# Mutating a minibinder against a response regulator

The target is a response regulator from the Rhizobium/Agrobacterium group, with a CheY-like receiver domain and a Fis-type helix-turn-helix domain.

Target sequence: MTSADLIHSSGHPATARQNAVLIADAEVGTASPLVESLIGKGLHVCLADTADAARRHLRERTISFAIVELVFDDGDGIGLVEAIAARYPRCRTLVHSRFCNLSNAVKAIKSGGSDVLPKPTDVDFLIGVLLNKDLRQPTFRSSFPAPGNVRQEHIRDVYRSCGANVARAARQLSMHRRTLQRLLKRTPLL

Starting binder: NDDEVKEEIEELLDYLEEIIPDFFEDDDGRFYDPDDVNIDDFDDLEQLKRKLLLIVEWYRRIKEKQ

Folding the sequences together gives this model.
């Protein structure tokens, strides 16, 4: 059993009727709740703990859905997202990563990723996003709070009121001094 | 109306910076300015907006479980 593929126990070609999900994530094993839930929904699950193993699955089987980490011992996940999009343009590829930030989320989307979620994500939400269940309500924008620059202005106001003393302002804001220094170094947006 | 969608995306990026400031930290430990994101490179701004809204929804679910 050099591949993660499992033959259908009845000998029927189950893969001909099942959508396949590639999970390229070294932290996901066969006993994981994610894998169990996907199997329970009638999906065939292909596991890969390396980028090379994931690329072999792409060559061996049509992949309809993918969940991809960004970091592997043998490469990065952005290249894998590109490979999936090139080979299977209709595949929904969800990036689910401990290393998710704005830069790699943007790269993933530009490379053909369908969605990006930071870890941790509960299994039901992750699967809902993967299968394109509507989680984006029309009223979502109307509940939008004030723009983020309001918080930065408050931080800068506190900093100024503390006589530009970083340690004093950090104590007043209840944050670490280095965190405040990073926030203060940002270029003002307005 | 691309200008309206661009403004909404910029507002979303500002909001994400407020609620998840570490999301704007790159792999080298440097922080992005939201204004440095080149939105014009995207083929479909409505899709970009929806993907950013998904991260906001992720944040809300994390907050609910605490």
């Amino acid at each position: 059993m050099t591949s993660a593929d499992l033959i259908h126990s009845s000998g029927h070609p189950a893969t001909a009727r099942q959508n396949a999900v590639l999970i390229a994530d070294a932290e996901v094993g066969t006993a994981s709740p994610l894998v169990e839930s996907l199997i329970g929904k009638g999906l065939h699950v292909c596991l890969a703990d390396t980028a090379d193993a994931a690329r072999r699955h792409l060559r061996e089987r049509t992949i309809s859905f993918a969940i991809v980490e960004l970091v592997f011992d043998d490469g990065d996940g952005i290249g894998l997202v590109e490979a999936i999009a090139a080979r299977y343009p209709r595949c929904r590829t969800l990036v689910h990563s401990r290393f998710c930030n704005l830069s790699n989320a943007v790269k993933a989307i530009k490379s053909g990723g369908s969605d990006v979620l930071p870890k941790p994500t509960d299994v039901d939400f992750l699967i809902g996003v993967l299968l394109n269940k509507d989680l984006r309500q029309p009223t979502f924008r109307s509940s939008f709070p004030a723009p983020g620059n309001v918080r930065q202005e408050h931080i800068r106001d506190v900093y100024r009121s503390c006589g530009a003393n970083v340690a004093r302002a950090a104590r007043q804001l209840s944050m670490h001094r280095r965190t405040l220094q990073r926030l203060l170094k940002r270029t003002p947006l307005l | 109306n691309d200008d309206e969608v661009k403004e909404e995306i910029e507002e979303l990026l500002d909001y994400l910076e407020e609620i998840i400031p570490d999301f704007f930290e790159d792999d080298d430990g440097r922080f992005y300015d939201p204004d440095d994101v080149n939105i014009d490179d995207f083929d479909d701004l409505e899709q970009l907006k929806r993907k950013l809204l998904l991260i906001v929804e992720w944040y809300r679910r994390i907050k609910e479980k605490q």

Every structure and outcome here is computed, and none comes from a binding experiment.

## Mutant 1

How does the binder fare with F31E, V56L and W58E?

Prediction: It ranks lower than the starting design. W58, in the binder's second helix, packs against target P118 and T121 and hydrogen-bonds to the backbone of P118 and P120. Glutamate keeps a bond to target T121 but cannot donate to backbone carbonyls, a plausible cost. In the shifted pose, L56 reaches target F144, while position 31 stays off the interface.

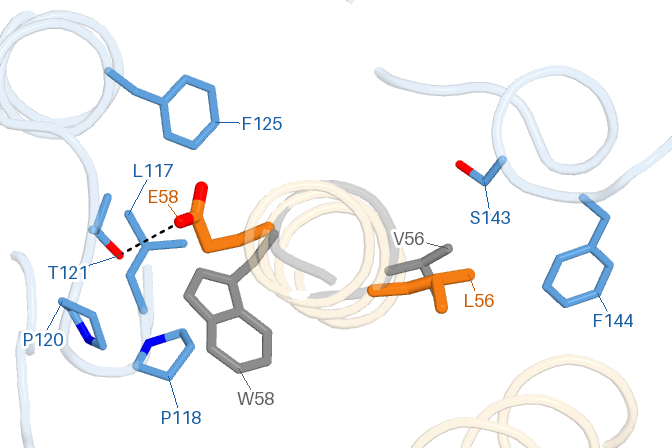
W58E and V56L near target P118, P120, T121 and F144, with old side chains gray, new ones orange and target residues blue. Only one of the repeated predictions is pictured each time, with dashes for its possible hydrogen bonds; some don't hold up in repeat predictions, and the text doesn't count them.

## Mutant 2

What do E8D, E25N and E57R do together?

Prediction: They are predicted to destabilize the complex. D8 gains a salt bridge with target R141, and R57 still lies against target F125. However, the pose moves, position 25 loses its hydrogen bond to target N101, and binder F23 loses its backbone bond to target L102. No single mutation can be blamed.

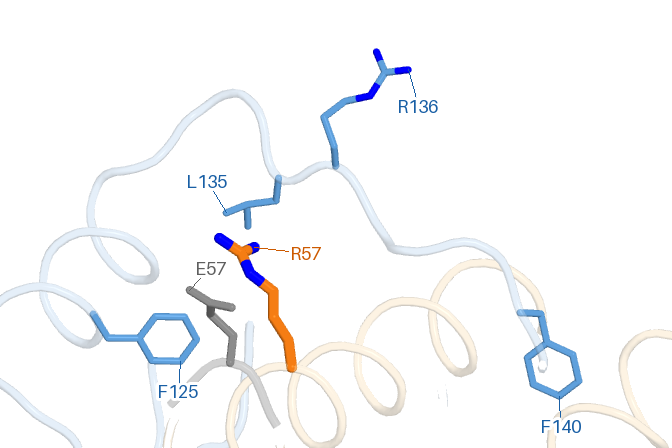
E57R with target F125, L135, R136 and F140.

## Mutant 3

Does D35M, in the binder's loop, matter?

Prediction: The ranking is essentially unchanged. Aspartate has no lasting contact here, and methionine only grazes target R182.

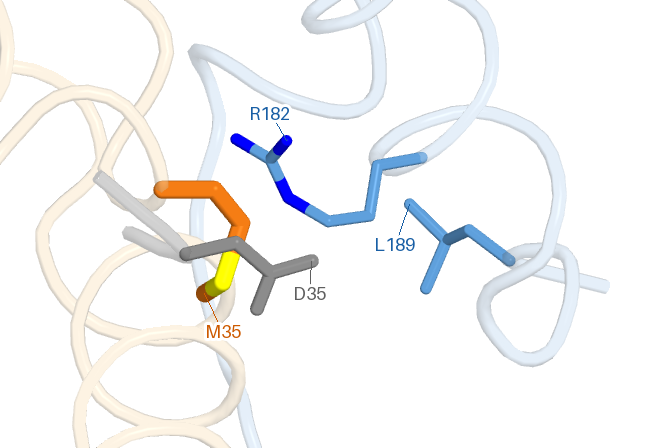
D35M with target R182 and L189.

## Mutant 4

What follows from the charge reversal E11K in the binder's first helix?

Prediction: The mutant is about level by the score. Glutamate has no stable partner, and lysine just brushes target F140 and F144, so the charge seems to matter little in this pose.

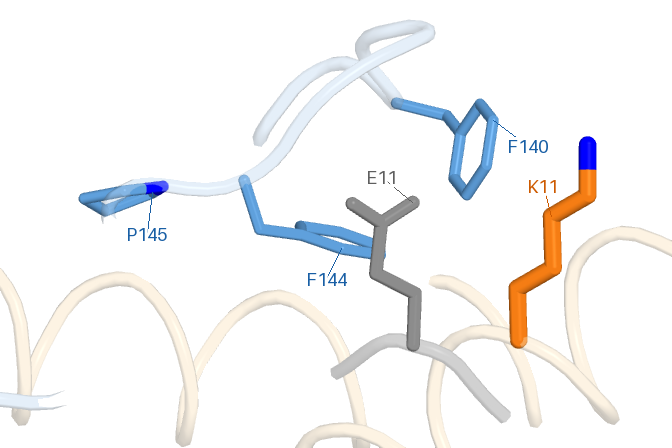
E11K with target F140, F144 and P145.

## Mutant 5

How do E17D and I62H compare with the starting residues?

Prediction: The pair ranks about the same. The shorter D17 loses the salt bridge to target R186. Position 62 leaves target P120, and its histidine packs against target T121 and F125 and hydrogen-bonds to D122. Gains and losses may cancel as the pose shifts.

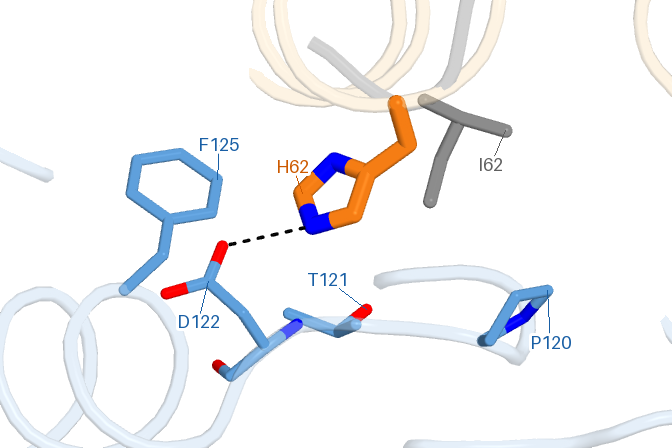
I62H with target P120, T121, D122 and F125, the old binder overlaid on the new pose.

## Mutant 6

What is the effect of D33Y, W58V and I62F?

Prediction: The result is inferior by the score. V58 touches target L117, P118, T121 and F125, but cannot make tryptophan's hydrogen bonds. F62 loses target P120, position 33 stays unengaged, and the pose shifts. As in mutant 1, removing W58 is a likely but unisolated cause.

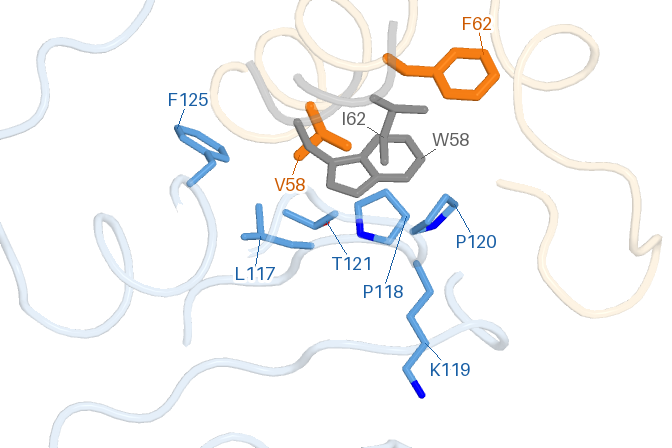
W58V and I62F with target L117, P118, P120, T121 and F125.

## Mutant 7

Where do R30E, L54T and R60Q leave the design?

Prediction: It ranks higher and becomes the best design so far, keeping all three mutations. L54, in the binder's second helix, packs against target D115, L117, F125 and V129, whereas the smaller threonine retains only V129. Position 30 makes no lasting contact, and position 60 trades a faint touch on target S143 for one on P138.

The pose shifts, letting binder E17 hydrogen-bond to target T179 and binder V37 meet target V106. This repositioning may outweigh the lost packing, but no one mutation can take the credit.

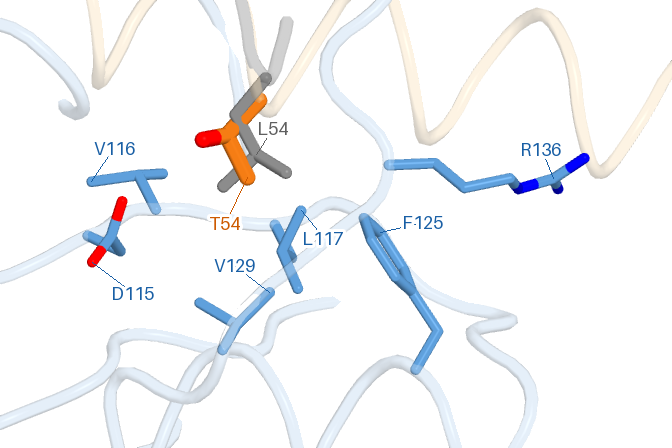
L54T with target D115, L117, F125 and V129.

## Mutant 8

What happens on adding Y32E, R61Q and E64K?

Prediction: The design holds about the same rank, and the mutations are dropped. E32 keeps tyrosine's contact with target L102 and S103 and adds hydrogen bonds to their backbone. Q61 stays against target F125, losing a salt bridge with target D122 but also a like-charge approach to target R136. These effects may offset each other. Position 64 remains unengaged.

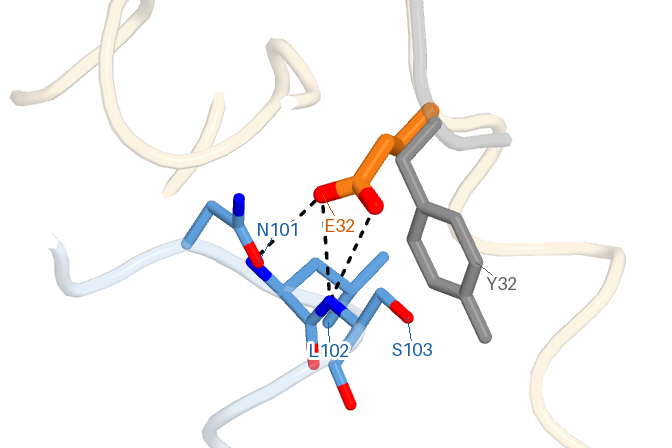
Y32E with target N101, L102 and S103, the old binder overlaid on the new pose.

## Mutant 9

What does F31D do in the binder's loop?

Prediction: It leaves the score about level. Phenylalanine rests against target R178, whereas aspartate pairs with target R177. As the pose moves, binder E10 takes up target R182 and binder E17 switches from R182 to R177, apparently an even exchange of salt bridges.

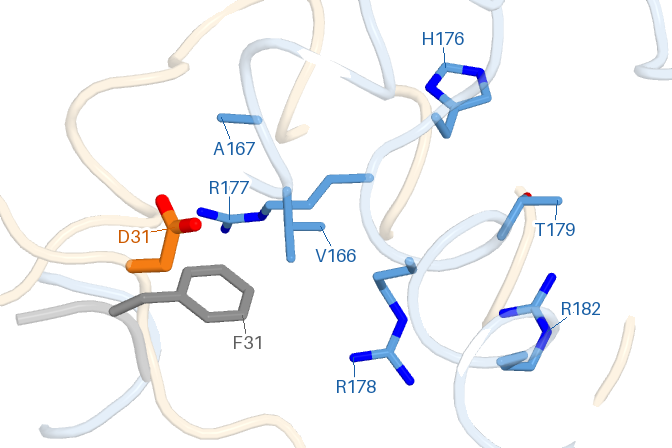
F31D with target H176, R177, R178 and R182.

## Mutant 10

How does the complex respond to E17Q, L53I and I62E?

Prediction: It is predicted to be greatly destabilized. Neutral Q17 still touches target T179, but loses the hydrogen bond to it and the salt bridge with target R182. E62 gives up packing on target P120 and brings a negative charge near target D122. Both electrostatic changes look costly, even though I53 gains packing against target Q137 and F144.

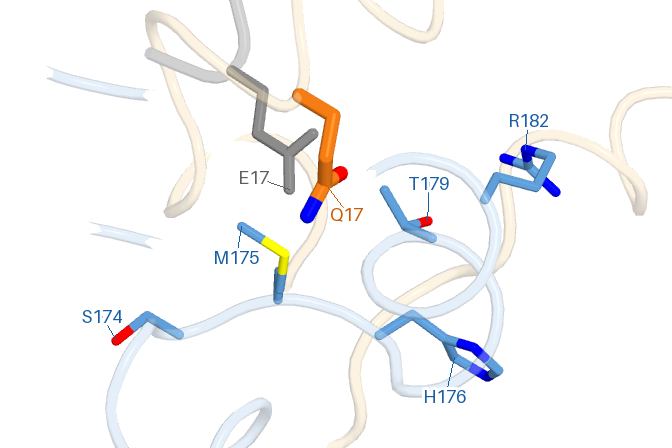
E17Q with target M175, T179 and R182.

## Mutant 11

What comes of combining E17T, Y32S and R61I?

Prediction: This mutant ranks far lower, and no reliable pose emerges. The original residues engage separate target patches: E17 at T179 and R182, Y32 at L102 and S103, and R61 at D122 and F125. Removing two charges and an aromatic ring together may leave too little to orient the binder.

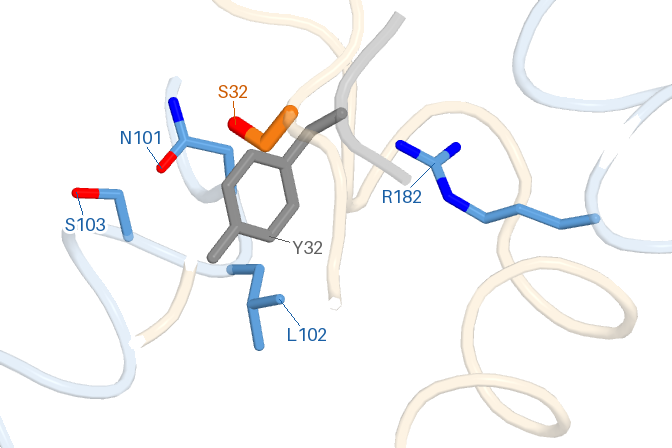
Y32S with target N101, L102, S103 and R182.

## Mutant 12

How does the binder fare with D14N, Y15N and E57G?

Prediction: It is far inferior by the score, with too uncertain a placement to assign new contacts. Asparagine lacks the charge that pairs D14 with target R182 and R186, and the ring that Y15 sets against target F144. Glycine removes the E57 side chain from target F125, R136 and P138 and may loosen the binder's second helix. Any of these could contribute.

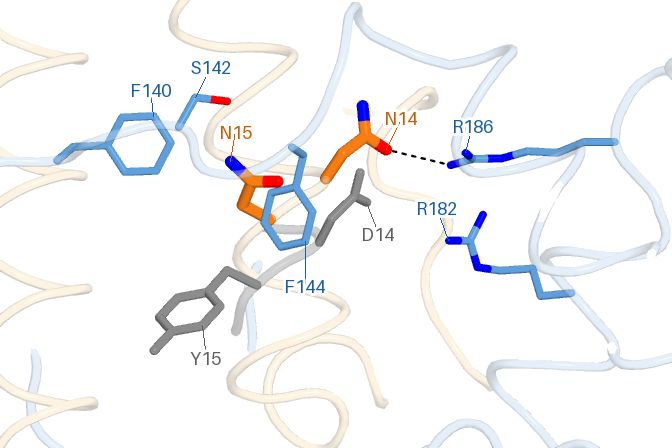
D14N and Y15N with target F140, F144, R182 and R186.

## Mutant 13

Does lengthening a side chain with D35E make a difference?

Prediction: Yes, it is predicted to destabilize the complex. In the best design so far, D35 lies against target R182 and forms a salt bridge with R186. Glutamate holds neither, and binder E17 loses its bond to target T179. Geometry seems to matter as well as charge. The neutral D35M result comes from an earlier pose, in which D35 has no partner.

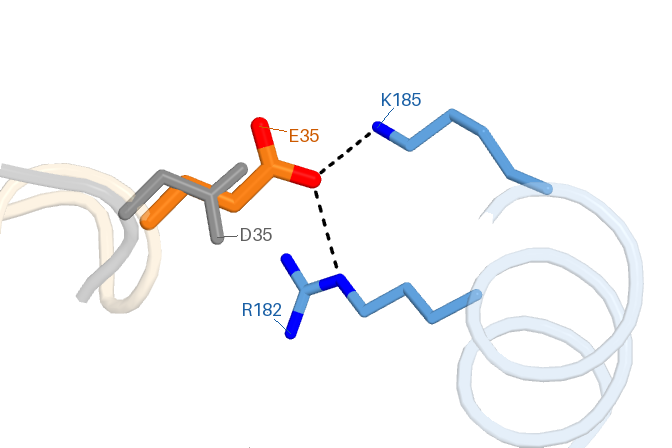
D35E with target R182 and K185, the old binder overlaid on the new pose.

## Mutant 14

What does E25N do on its own?

Prediction: It is superior by the score and joins the best design so far. Both side chains only skim target N101, but binder D27 gains a hydrogen bond to that residue and binder T54 gains one to target Q137. Removing a charge from this acidic binder loop may help it settle. Mutant 2 contains E25N too, but with other mutations and a different parent.

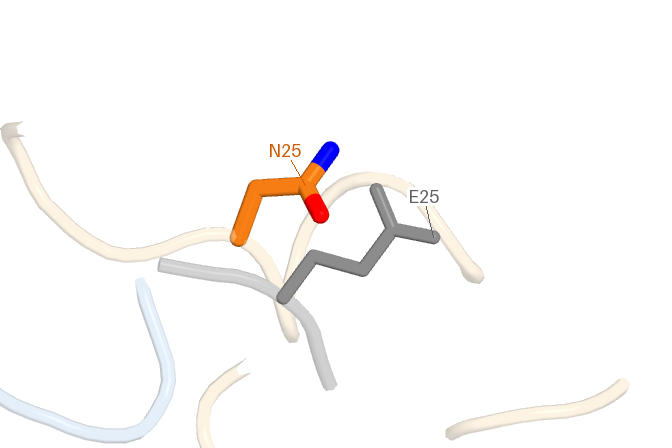
Close-up of E25N, with no target residue near enough to be drawn.

## Mutant 15

What is the effect of D22A in the same loop?

Prediction: The design ranks much lower. D22 has no lasting target contact, and alanine scarcely reaches target R151, so local contacts do not explain the drop. The pose shifts, breaking the salt bridges from binder D14 to target R182 and from binder E18 to target R151.

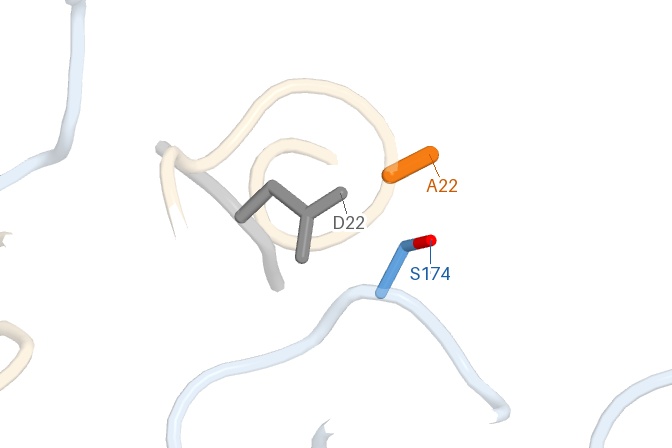
D22A with target S174, the old binder overlaid on the new pose.

## Mutant 16

How do N25Y and K63Q affect the complex?

Prediction: They are predicted to stabilize it, and both enter the best design so far. Tyrosine keeps the light touch on target N101 and adds one on target H176. Position 63 stays off the interface, and binder T54 loses its bond to target Q137. These contacts do not account for the gain.

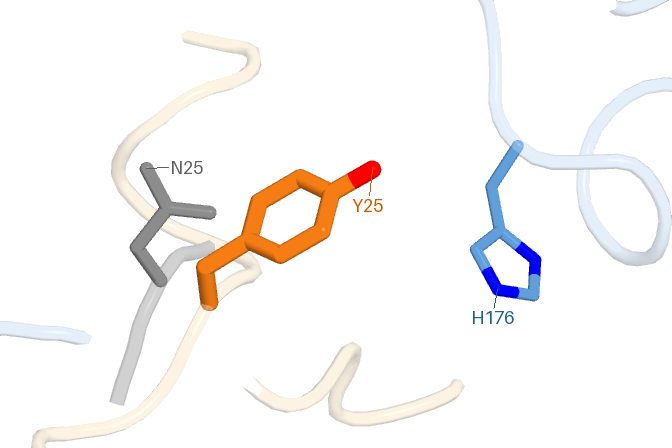
N25Y with target H176.

## Mutant 17

What follows from I19G, D22A and Y59V?

Prediction: The mutant is inferior by the score. None of these positions holds a target contact before or after, yet binder E17 loses its bond to target T179 and binder D33 its salt bridge with target R178. Glycine and valine both favor helices poorly, so they may disturb the binder's own structure.

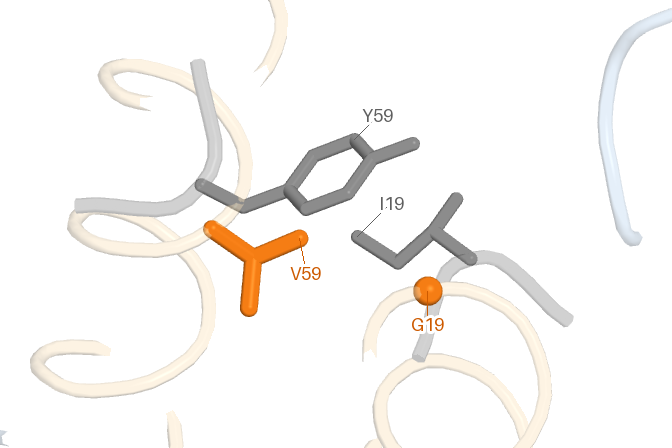
Close-up of I19G and Y59V, with no target residue near enough to be drawn.

## Mutant 18

What does D22A do alone, now that Y25 and Q63 are present?

Prediction: It ranks about the same and is not kept. Neither aspartate nor alanine engages the target. The large drop in mutant 15 may therefore depend on the surrounding sequence or on that shifted pose. The result also points toward I19G or Y59V as the trouble in mutant 17.

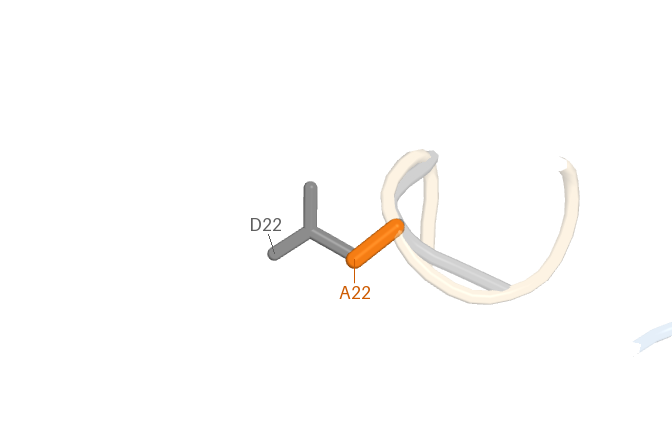
Close-up of D22A, with no target residue near enough to be drawn.

## What the predictions favor

The best design overall is mutant 16, which carries E25Y, R30E, L54T, R60Q and K63Q. It ranks far higher than the start, and its interface is modelled with confidence.

Final binder: NDDEVKEEIEELLDYLEEIIPDFFYDDDGEFYDPDDVNIDDFDDLEQLKRKLLTIVEWYQRIQEKQ

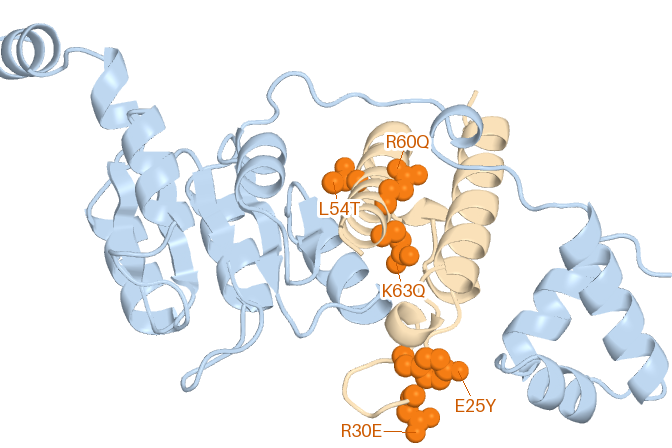
The whole final complex, with the target pale blue, the binder pale orange and side chains that differ from the start as orange spheres.

The predictions favor acidic binder residues facing the target's arginines: D14 with R182 and R186, E17 with R182, E18 with R151, and D33 with R178 and R182. Hydrophobic side chains suit the neighboring surfaces. Binder F23, F24, Y32 and V37 gather around target L102, binder F42 meets target I109 and K110, and binder L12, Y15, L53 and V56 cover target F144.

On the binder's second helix, the favored residues combine packing with polar bonds. W58 lies against target L117, P118 and T121 while hydrogen-bonding to the backbone of P118 and P120. T54 touches target V129 and bonds to D115, and R61 pairs with target D122. In the binder's loop, an uncharged residue at position 25 is preferred to glutamate.

The predictions argue against lengthening binder D35. Less certainly, because the mutations come in groups, they disfavor replacing W58, neutralizing D14 or E17, putting an acid at binder position 62 beside target D122, and introducing glycine into the binder's helices.